Q: Which surface of the target, a bacterial antitoxin, does this nanobody cover?

Target sequence: MGYYKTIEGKKYDGELLDHAEKMTSGSGDGRISMADAEKLIKAVKDGDSYTDIEKDSVSYIRKNYKWTDAADEWFRAEVKKWAATK

Starting nanobody: DVQLVESGGGLVQPGGSLRLSCAASGRAPSSIGVGWFRQAPGKEREFVVAIADNGVTLDAVSLEGRFTISRDNAKNTVYLQINSLRPEDTAVYYCASPGGSGGLGFSDPSFIKYWGQGTLVTVSS

Predicted structure:
């Protein structure tokens, strides 16, 4: 992680948020797809720890971007599973 | 069509503070995003901090929050406040903009479209 983003006074993992932004700003329906969710989960696991900043970043992305139903359900389950191993 | 002019560099003692200014012309900082890079002798330019057109700020993890950015839209000026100055902060500081919105591209110098000429900050005991 090379930079933070601060939005309304709260600090986030800048690279993670930029992934979500890129995934939803192209052509298509503006939703995070299953393939996108798989890339996001790899980025979340990258640091081998699930810090408060990463938790806040995951929460932000789930709240502020649109997801396909399949991707949302899958991503939630994967984050929960991974967090249980820490 | 955008010009960025830095000012405020100089000689300061360790532990001191300094505020740099970046005056923008051609397009307002609230429309294009503006940030700061620095280059120490013998090193590549590195990202410091930025403020995107929508007010989101970015800061490099390695700088430990000692660098704060703000924007004065009435003056078309972006400020870099540097606190707790250390000798390793000695560098030429560049104002920079990718020319777009949203803050994407600040972390990578290859995406920067507009560079200022730079202002030298020297931190010595």
């Amino acid at each position: 992680m090379g930079y933070y983003k601060t939005i309304e006074g709260k600090k986030y993992d800048g690279e993670l948020l930029d992934h979500a932004e890129k995934m939803t700003s192209g052509s298509g329906d503006g939703r995070i797809s299953m393939a996108d969710a798989e890339k996001l989960i790899k980025a979340v696991k990258d640091g081998d720890s699930y810090t408060d900043i990463e938790k806040d970043s995951v929460s932000y992305i789930r709240k502020n971007y649109k997801w396909t139903d399949a991707a949302d359900e899958w991503f939630r389950a994967e984050v929960k599973k991974w967090a249980a191993t820490k | 069509d955008v010009q960025l002019v830095e000012s405020g560099g100089g000689l300061v003692q360790p532990g001191g503070s300094l505020r740099l200014s970046c005056a923008a012309s051609g397009r307002a900082p609230s429309s294009i995003g503006v940030g700061w890079f620095r280059q120490a002798p013998g090193k590549e330019r590195e990202f410091v901090v930025a403020i995107a057109d929508n007010g989101v700020t970015l800061d490099a993890v390695s700088l430990e929050g000692r660098f704060t950015i703000s924007r004065d839209n009435a003056k078309n000026t972006v400020y870099l406040q540097i606190n707790s100055l250390r000798p390793e902060d000695t560098a030429v500081y560049y104002c920079a903009s990718p020319g777009g919105s949203g803050g994407l591209g600040f972390s990578d110098p290859s995406f920067i479209k507009y560079w200022g000429q730079g202002t030298l900050v020297t931190v010595s005991s």

A: Mostly the N-terminal strand. The nanobody's CDR2 runs alongside it, and framework Phe47 and Val61 lie against target Tyr3. CDR3 reaches Tyr3 too, plus Asp18 on a helix. Numbering is sequential along each chain, not by an antibody scheme. All structures and binding effects here are computed, not measured. Each design modifies the template, meaning the best nanobody so far.

Q: What does serine in place of Asp59, in CDR2, do?

A: Predicted affinity is essentially unchanged. Serine keeps the backbone hydrogen bond with target Tyr4 but no longer rests against it, so that packing seems to matter little. The template stays.

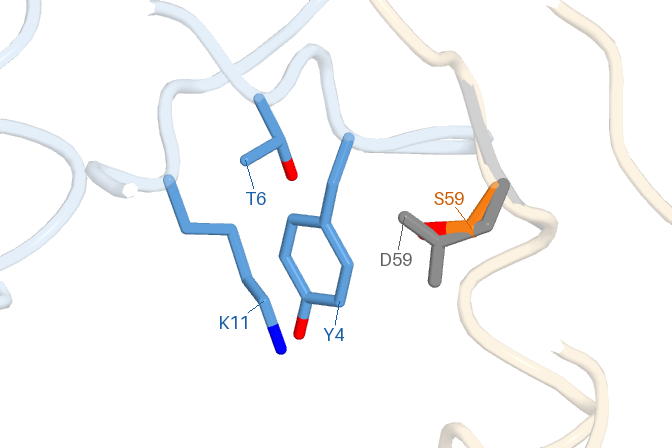
Serine (orange) in place of Asp59 (gray), with target Tyr4, Thr6 and Lys11 in blue. Throughout, dashed lines are the polar contacts of just the one model drawn; only those that persist from model to model count as bonds in the text.

Q: And tryptophan in place of Val56, also in CDR2, with tyrosine in place of Asp59?

A: The modelled interaction gets far weaker. Val56 fits against target Lys5 and Ile7 in the template, but this design has no reliable placement. Either large ring might crowd the paired strands.

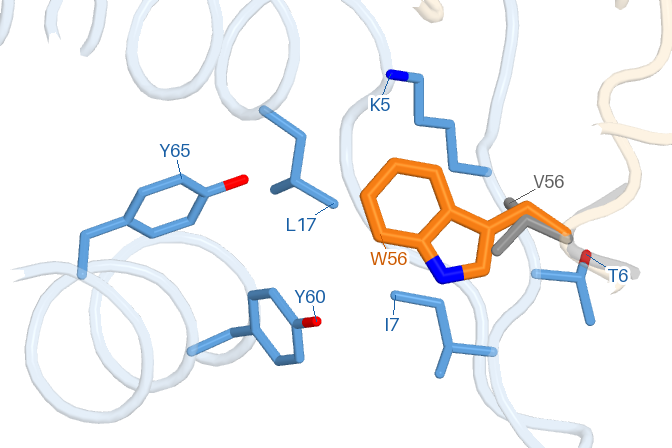
Tryptophan in place of Val56, with target residues including Lys5, Thr6 and Ile7.

Q: What about tyrosine in place of Gly105, in CDR3?

A: Predicted affinity increases. Glycine has no lasting contact, whereas tyrosine lies against target Asp18, His19 and Lys22, hydrogen-bonds to His19 and forms a backbone hydrogen bond with Asp18. A ring with a polar tip plausibly suits this polar helix face. This becomes the template.

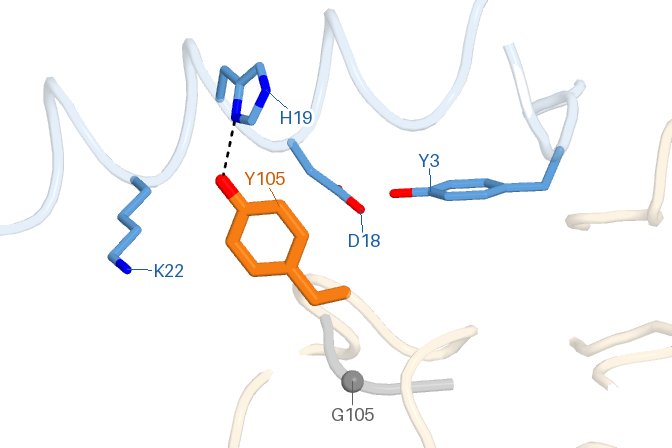
Tyrosine in place of Gly105, with target Tyr3, Asp18, His19 and Lys22.

Q: Valine in place of CDR2's Thr57, with leucine in place of CDR3's Ser107?

A: That is a poorer predicted binder. Both positions keep their partners, target Thr6 and Tyr3 respectively. However, Phe47 leaves Tyr3, binder Leu104 leaves target Glu21, and Tyr105 loses its bond to Asp18, suggesting that CDR3 shifts.

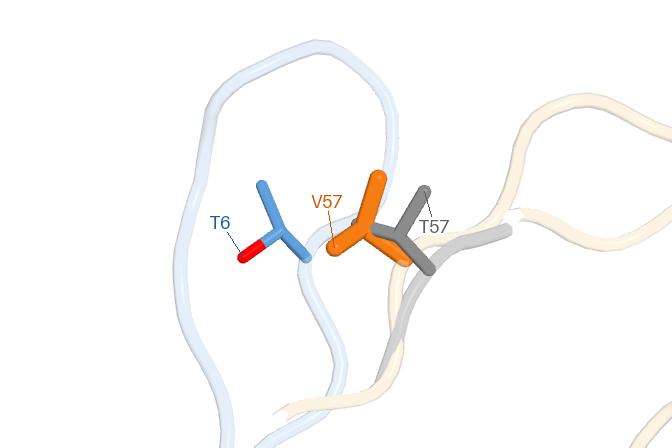
Valine in place of Thr57, beside target Thr6.

Q: Lysine in place of Thr57 and isoleucine in place of its neighbour Leu58?

A: Predicted affinity decreases sharply. Position 57 still bonds to target Thr6, and 58 still touches Tyr3 and Lys5, but Phe47 loses Tyr3 and Tyr105 loses Asp18. These indirect losses don't reveal which swap is responsible.

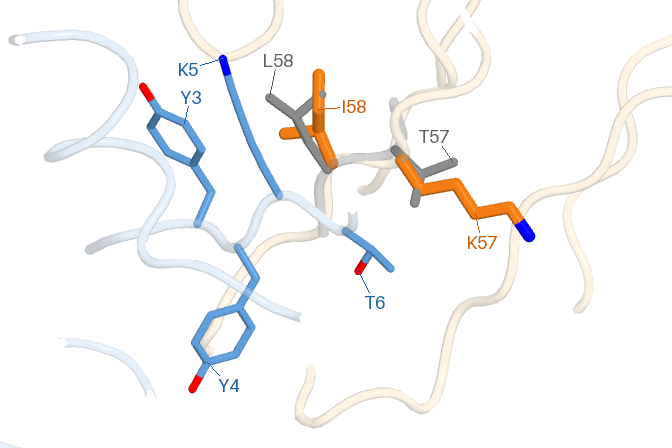
Lysine in place of Thr57 and isoleucine in place of Leu58, with target Tyr3 through Thr6.

Q: Suppose isoleucine in place of Leu58 comes with leucine in place of Ala52, in CDR2?

A: The modelled interaction gets stronger, and this is the new template. Isoleucine keeps target Tyr3 and Lys5, position 52 has no steady contact either way, and Phe47 again leaves Tyr3, so contacts don't explain the gain. Isoleucine's branched shape favors strands, but neither swap can be credited alone.

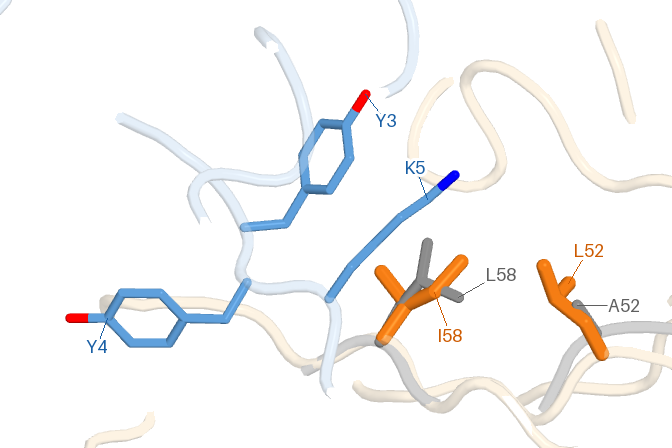
Leucine in place of Ala52 and isoleucine in place of Leu58, near target Tyr3, Tyr4 and Lys5.

Q: Next, proline in place of Ala28, in CDR1, and glycine in place of Tyr105?

A: This is a much poorer predicted binder. Neither residue at 28 engages the target. Glycine gives up all the tyrosine's helix contacts, while Leu104 loses target Glu21 and Ser107 loses Tyr3.

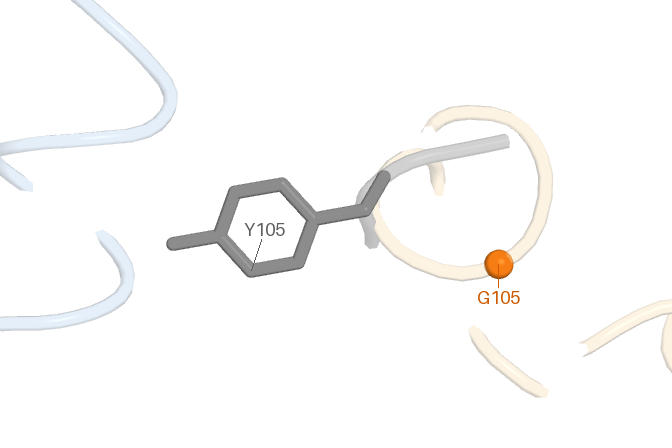
Glycine in place of Tyr105, the earlier binder overlaid on the new pose, with no target residue near enough to draw.

Q: And leucine in place of Ile58, again with glycine in place of Tyr105?

A: Again, predicted affinity decreases steeply. Leucine still meets target Tyr3 and Lys5, but the same CDR3 contacts vanish. Removing the tyrosine, the shared swap, is the likely cause.

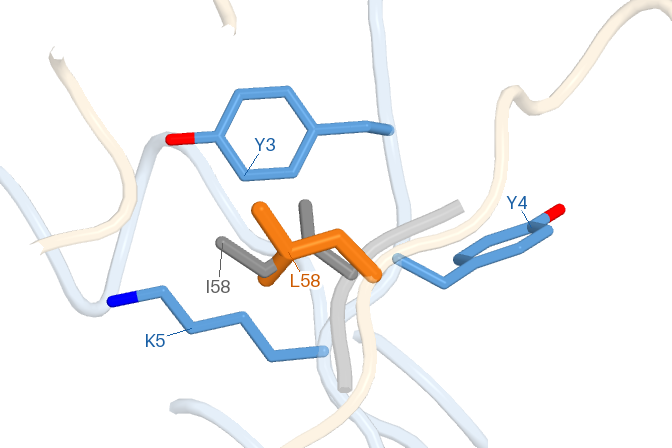
Leucine in place of Ile58, with target Tyr3, Tyr4 and Lys5.

Q: How about valine in place of Tyr105 and aspartate in place of Ser107?

A: The modelled interaction gets much weaker, and the nanobody's position becomes uncertain. Valine lacks tyrosine's reach and hydroxyl, and aspartate adds charge where serine meets target Tyr3; either could matter.

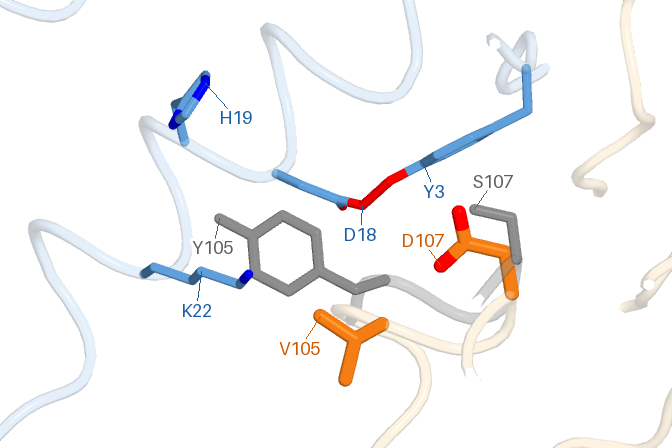
Valine in place of Tyr105 and aspartate in place of Ser107, with target Tyr3, Asp18, His19 and Lys22.

Q: Glutamine in place of Asp59, with leucine in place of Tyr105?

A: A far poorer predicted binder results, without a trustworthy arrangement to inspect. Leucine's side chain cannot hydrogen-bond to target His19, though the longer glutamine near Tyr4 may also contribute.

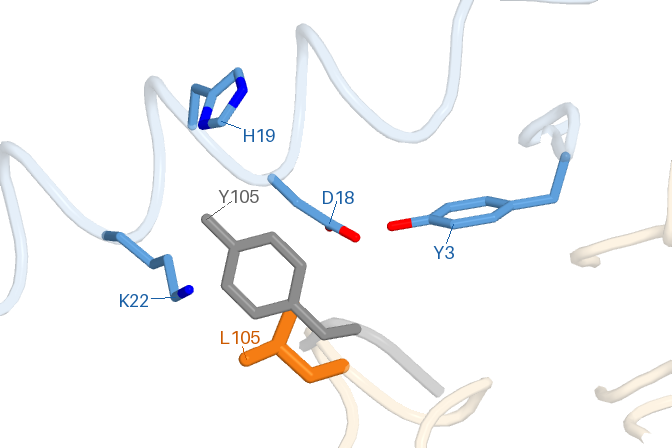
Leucine in place of Tyr105, with target Tyr3, Asp18, His19 and Lys22.

Q: Alanine in place of Thr57 and glutamate in place of Asp59?

A: Predicted affinity decreases greatly, and no dependable complex emerges. In the template, these positions bond to target Thr6 and Tyr4 through the backbone. Side chains may still influence that pairing, but the cause is unresolved.

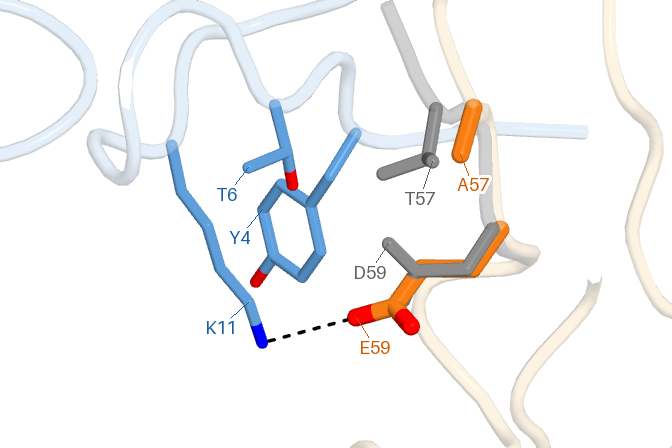
Alanine in place of Thr57 and glutamate in place of Asp59, with target Tyr4, Thr6 and Lys11.

Q: What about just proline in place of Ser107?

A: The modelled interaction gets weaker. Proline still touches target Tyr3, but Leu104 loses Lys22, and Tyr105 loses its hydrogen bonds to Asp18 and His19. Proline's constrained backbone may reshape the loop.

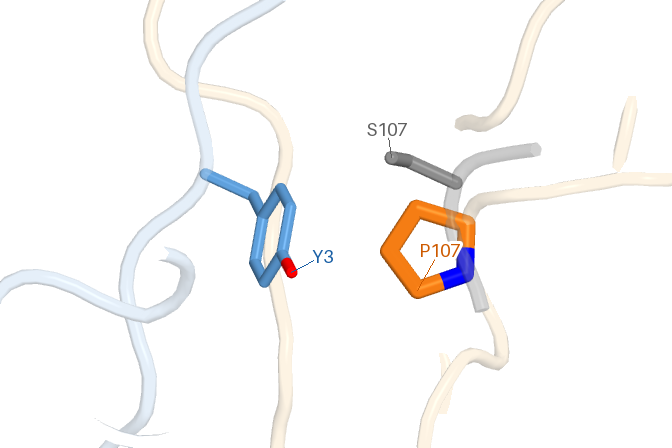
Proline in place of Ser107, beside target Tyr3.

Q: And tryptophan in place of Tyr105?

A: Predicted affinity decreases. Tryptophan keeps none of tyrosine's contacts, Leu104 leaves target Glu21 and Lys22, and binder Phe106 replaces Ser107 against Tyr3. The larger ring apparently fits badly, rearranging the loop.

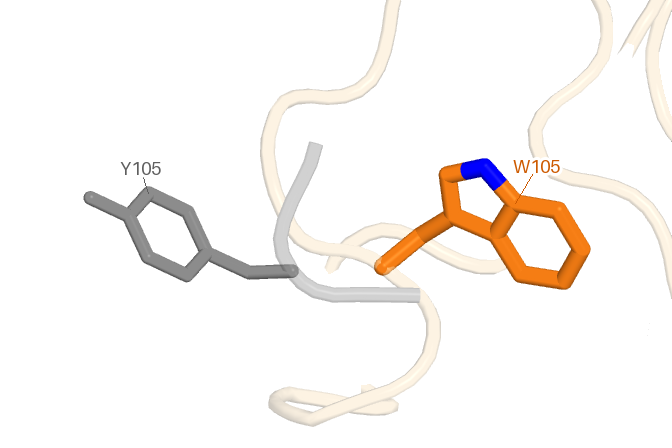
Tryptophan in place of Tyr105, the earlier binder overlaid on the new pose, with no target residue close enough to show.

Q: Phenylalanine in place of both Asp59 and Tyr105?

A: It is a much poorer predicted binder, with no convincing docked position. The missing hydroxyl at 105 could cost the bond to target His19, but a ring beside Tyr4 is also suspect.

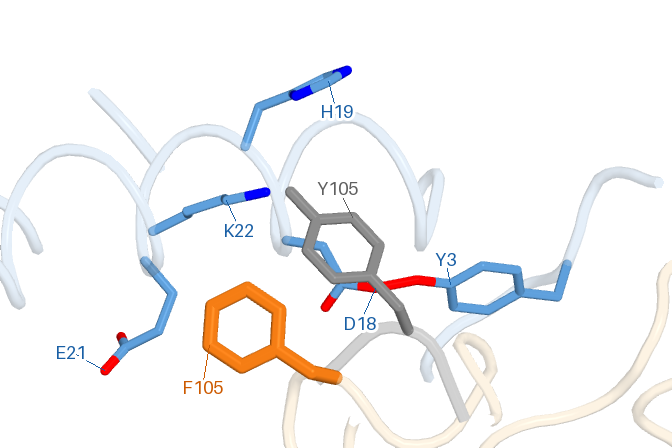
Phenylalanine in place of Tyr105, with target residues including Asp18, His19 and Lys22.

Q: Isoleucine in place of Val56, with asparagine in place of Ser107?

A: The modelled interaction gets far weaker. Isoleucine keeps target Ile7 but loses Lys5. Asparagine retains Tyr3, yet Tyr105 loses Asp18 and its hydrogen bond to His19. Even modest added bulk may disturb one of these sites.

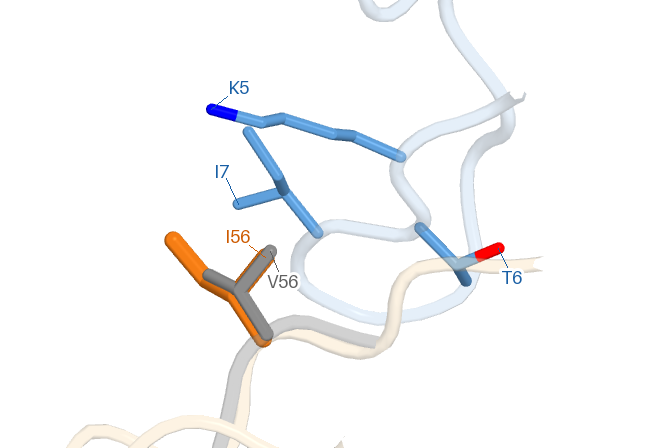
Isoleucine in place of Val56, with target Lys5, Thr6 and Ile7.

Q: Leucine in place of both Thr57 and Asp59?

A: Predicted affinity decreases. Both backbone bonds survive, but position 59 stops resting against target Tyr4, and binder Glu64 gains a salt bridge with target Lys11. Serine at 59 loses the same packing harmlessly, so these contacts offer little explanation.

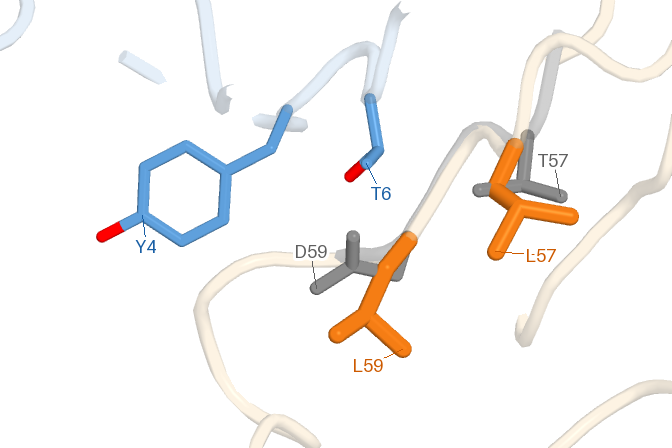
Leucine in place of both Thr57 and Asp59, with target Tyr4 and Thr6.

Q: And leucine in place of Thr57 with serine in place of Phe111, in CDR3?

A: This is a better predicted binder and becomes the template. Leucine preserves the backbone bond with target Thr6, and neither residue at 111 has a stable target contact. The gain is unexplained and belongs to the pair, though it casts suspicion on leucine at 59 in the previous design.

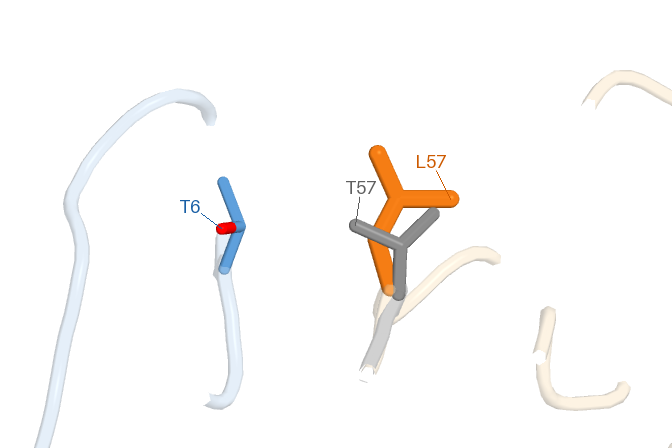
Leucine in place of Thr57, beside target Thr6.

Q: What does lysine in place of Leu104, in CDR3, do?

A: Predicted affinity decreases sharply. Leucine spans target Asp18, Glu21 and Lys22; lysine keeps only Glu21, forming a salt bridge. Tyr105 also loses His19 and its bond to Asp18. One charge pair seemingly cannot replace that broad fit.

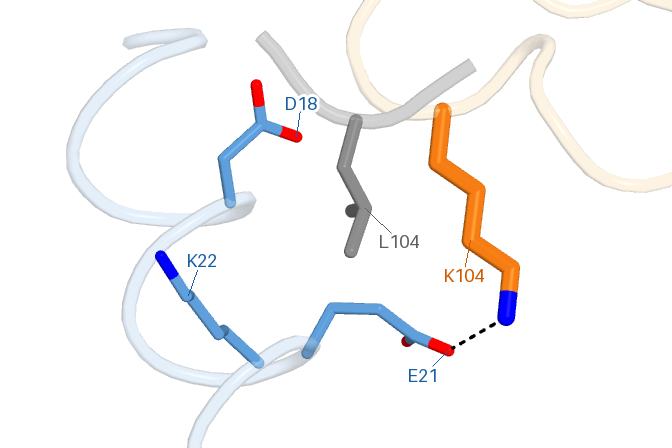
Lysine in place of Leu104, with target Asp18, Glu21 and Lys22.

Q: Which design is best overall?

A: The template carrying Leu52, Leu57, Ile58, Tyr105 and Ser111. It is a far better predicted binder than the start, with a confidently modelled interface.

Final sequence: DVQLVESGGGLVQPGGSLRLSCAASGRAPSSIGVGWFRQAPGKEREFVVAILDNGVLIDAVSLEGRFTISRDNAKNTVYLQINSLRPEDTAVYYCASPGGSGGLYFSDPSSIKYWGQGTLVTVSS

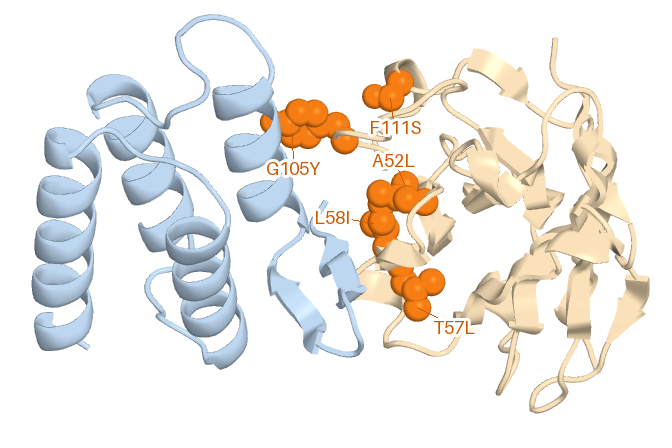
The final complex, target pale blue and nanobody pale orange, with side chains changed from the start as orange spheres.

Q: So what does this target want from a binder?

A: The predictions favor holding both its strand and its helix. Along the strand, binder positions 57, 59 and 61 make backbone bonds to target Thr6, Tyr4 and Gly2, while nonpolar Val56, Ile58 and Val61 cover Tyr3, Lys5 and Ile7. Position 57 accepts threonine or leucine, and 59 suits small, polar aspartate or serine.

On the helix, they favor leucine at 104, across Asp18, Glu21 and Lys22, and tyrosine at 105, combining ring packing with hydrogen bonds to Asp18 and His19. Nearby, a small serine at 107 suits target Tyr3.

They argue against lysine at 104, tryptophan or glycine at 105, and proline at 107. Larger side chains at 56 and 59, and other replacements at 105 and 107, also look unfavorable, though that evidence comes only from paired swaps.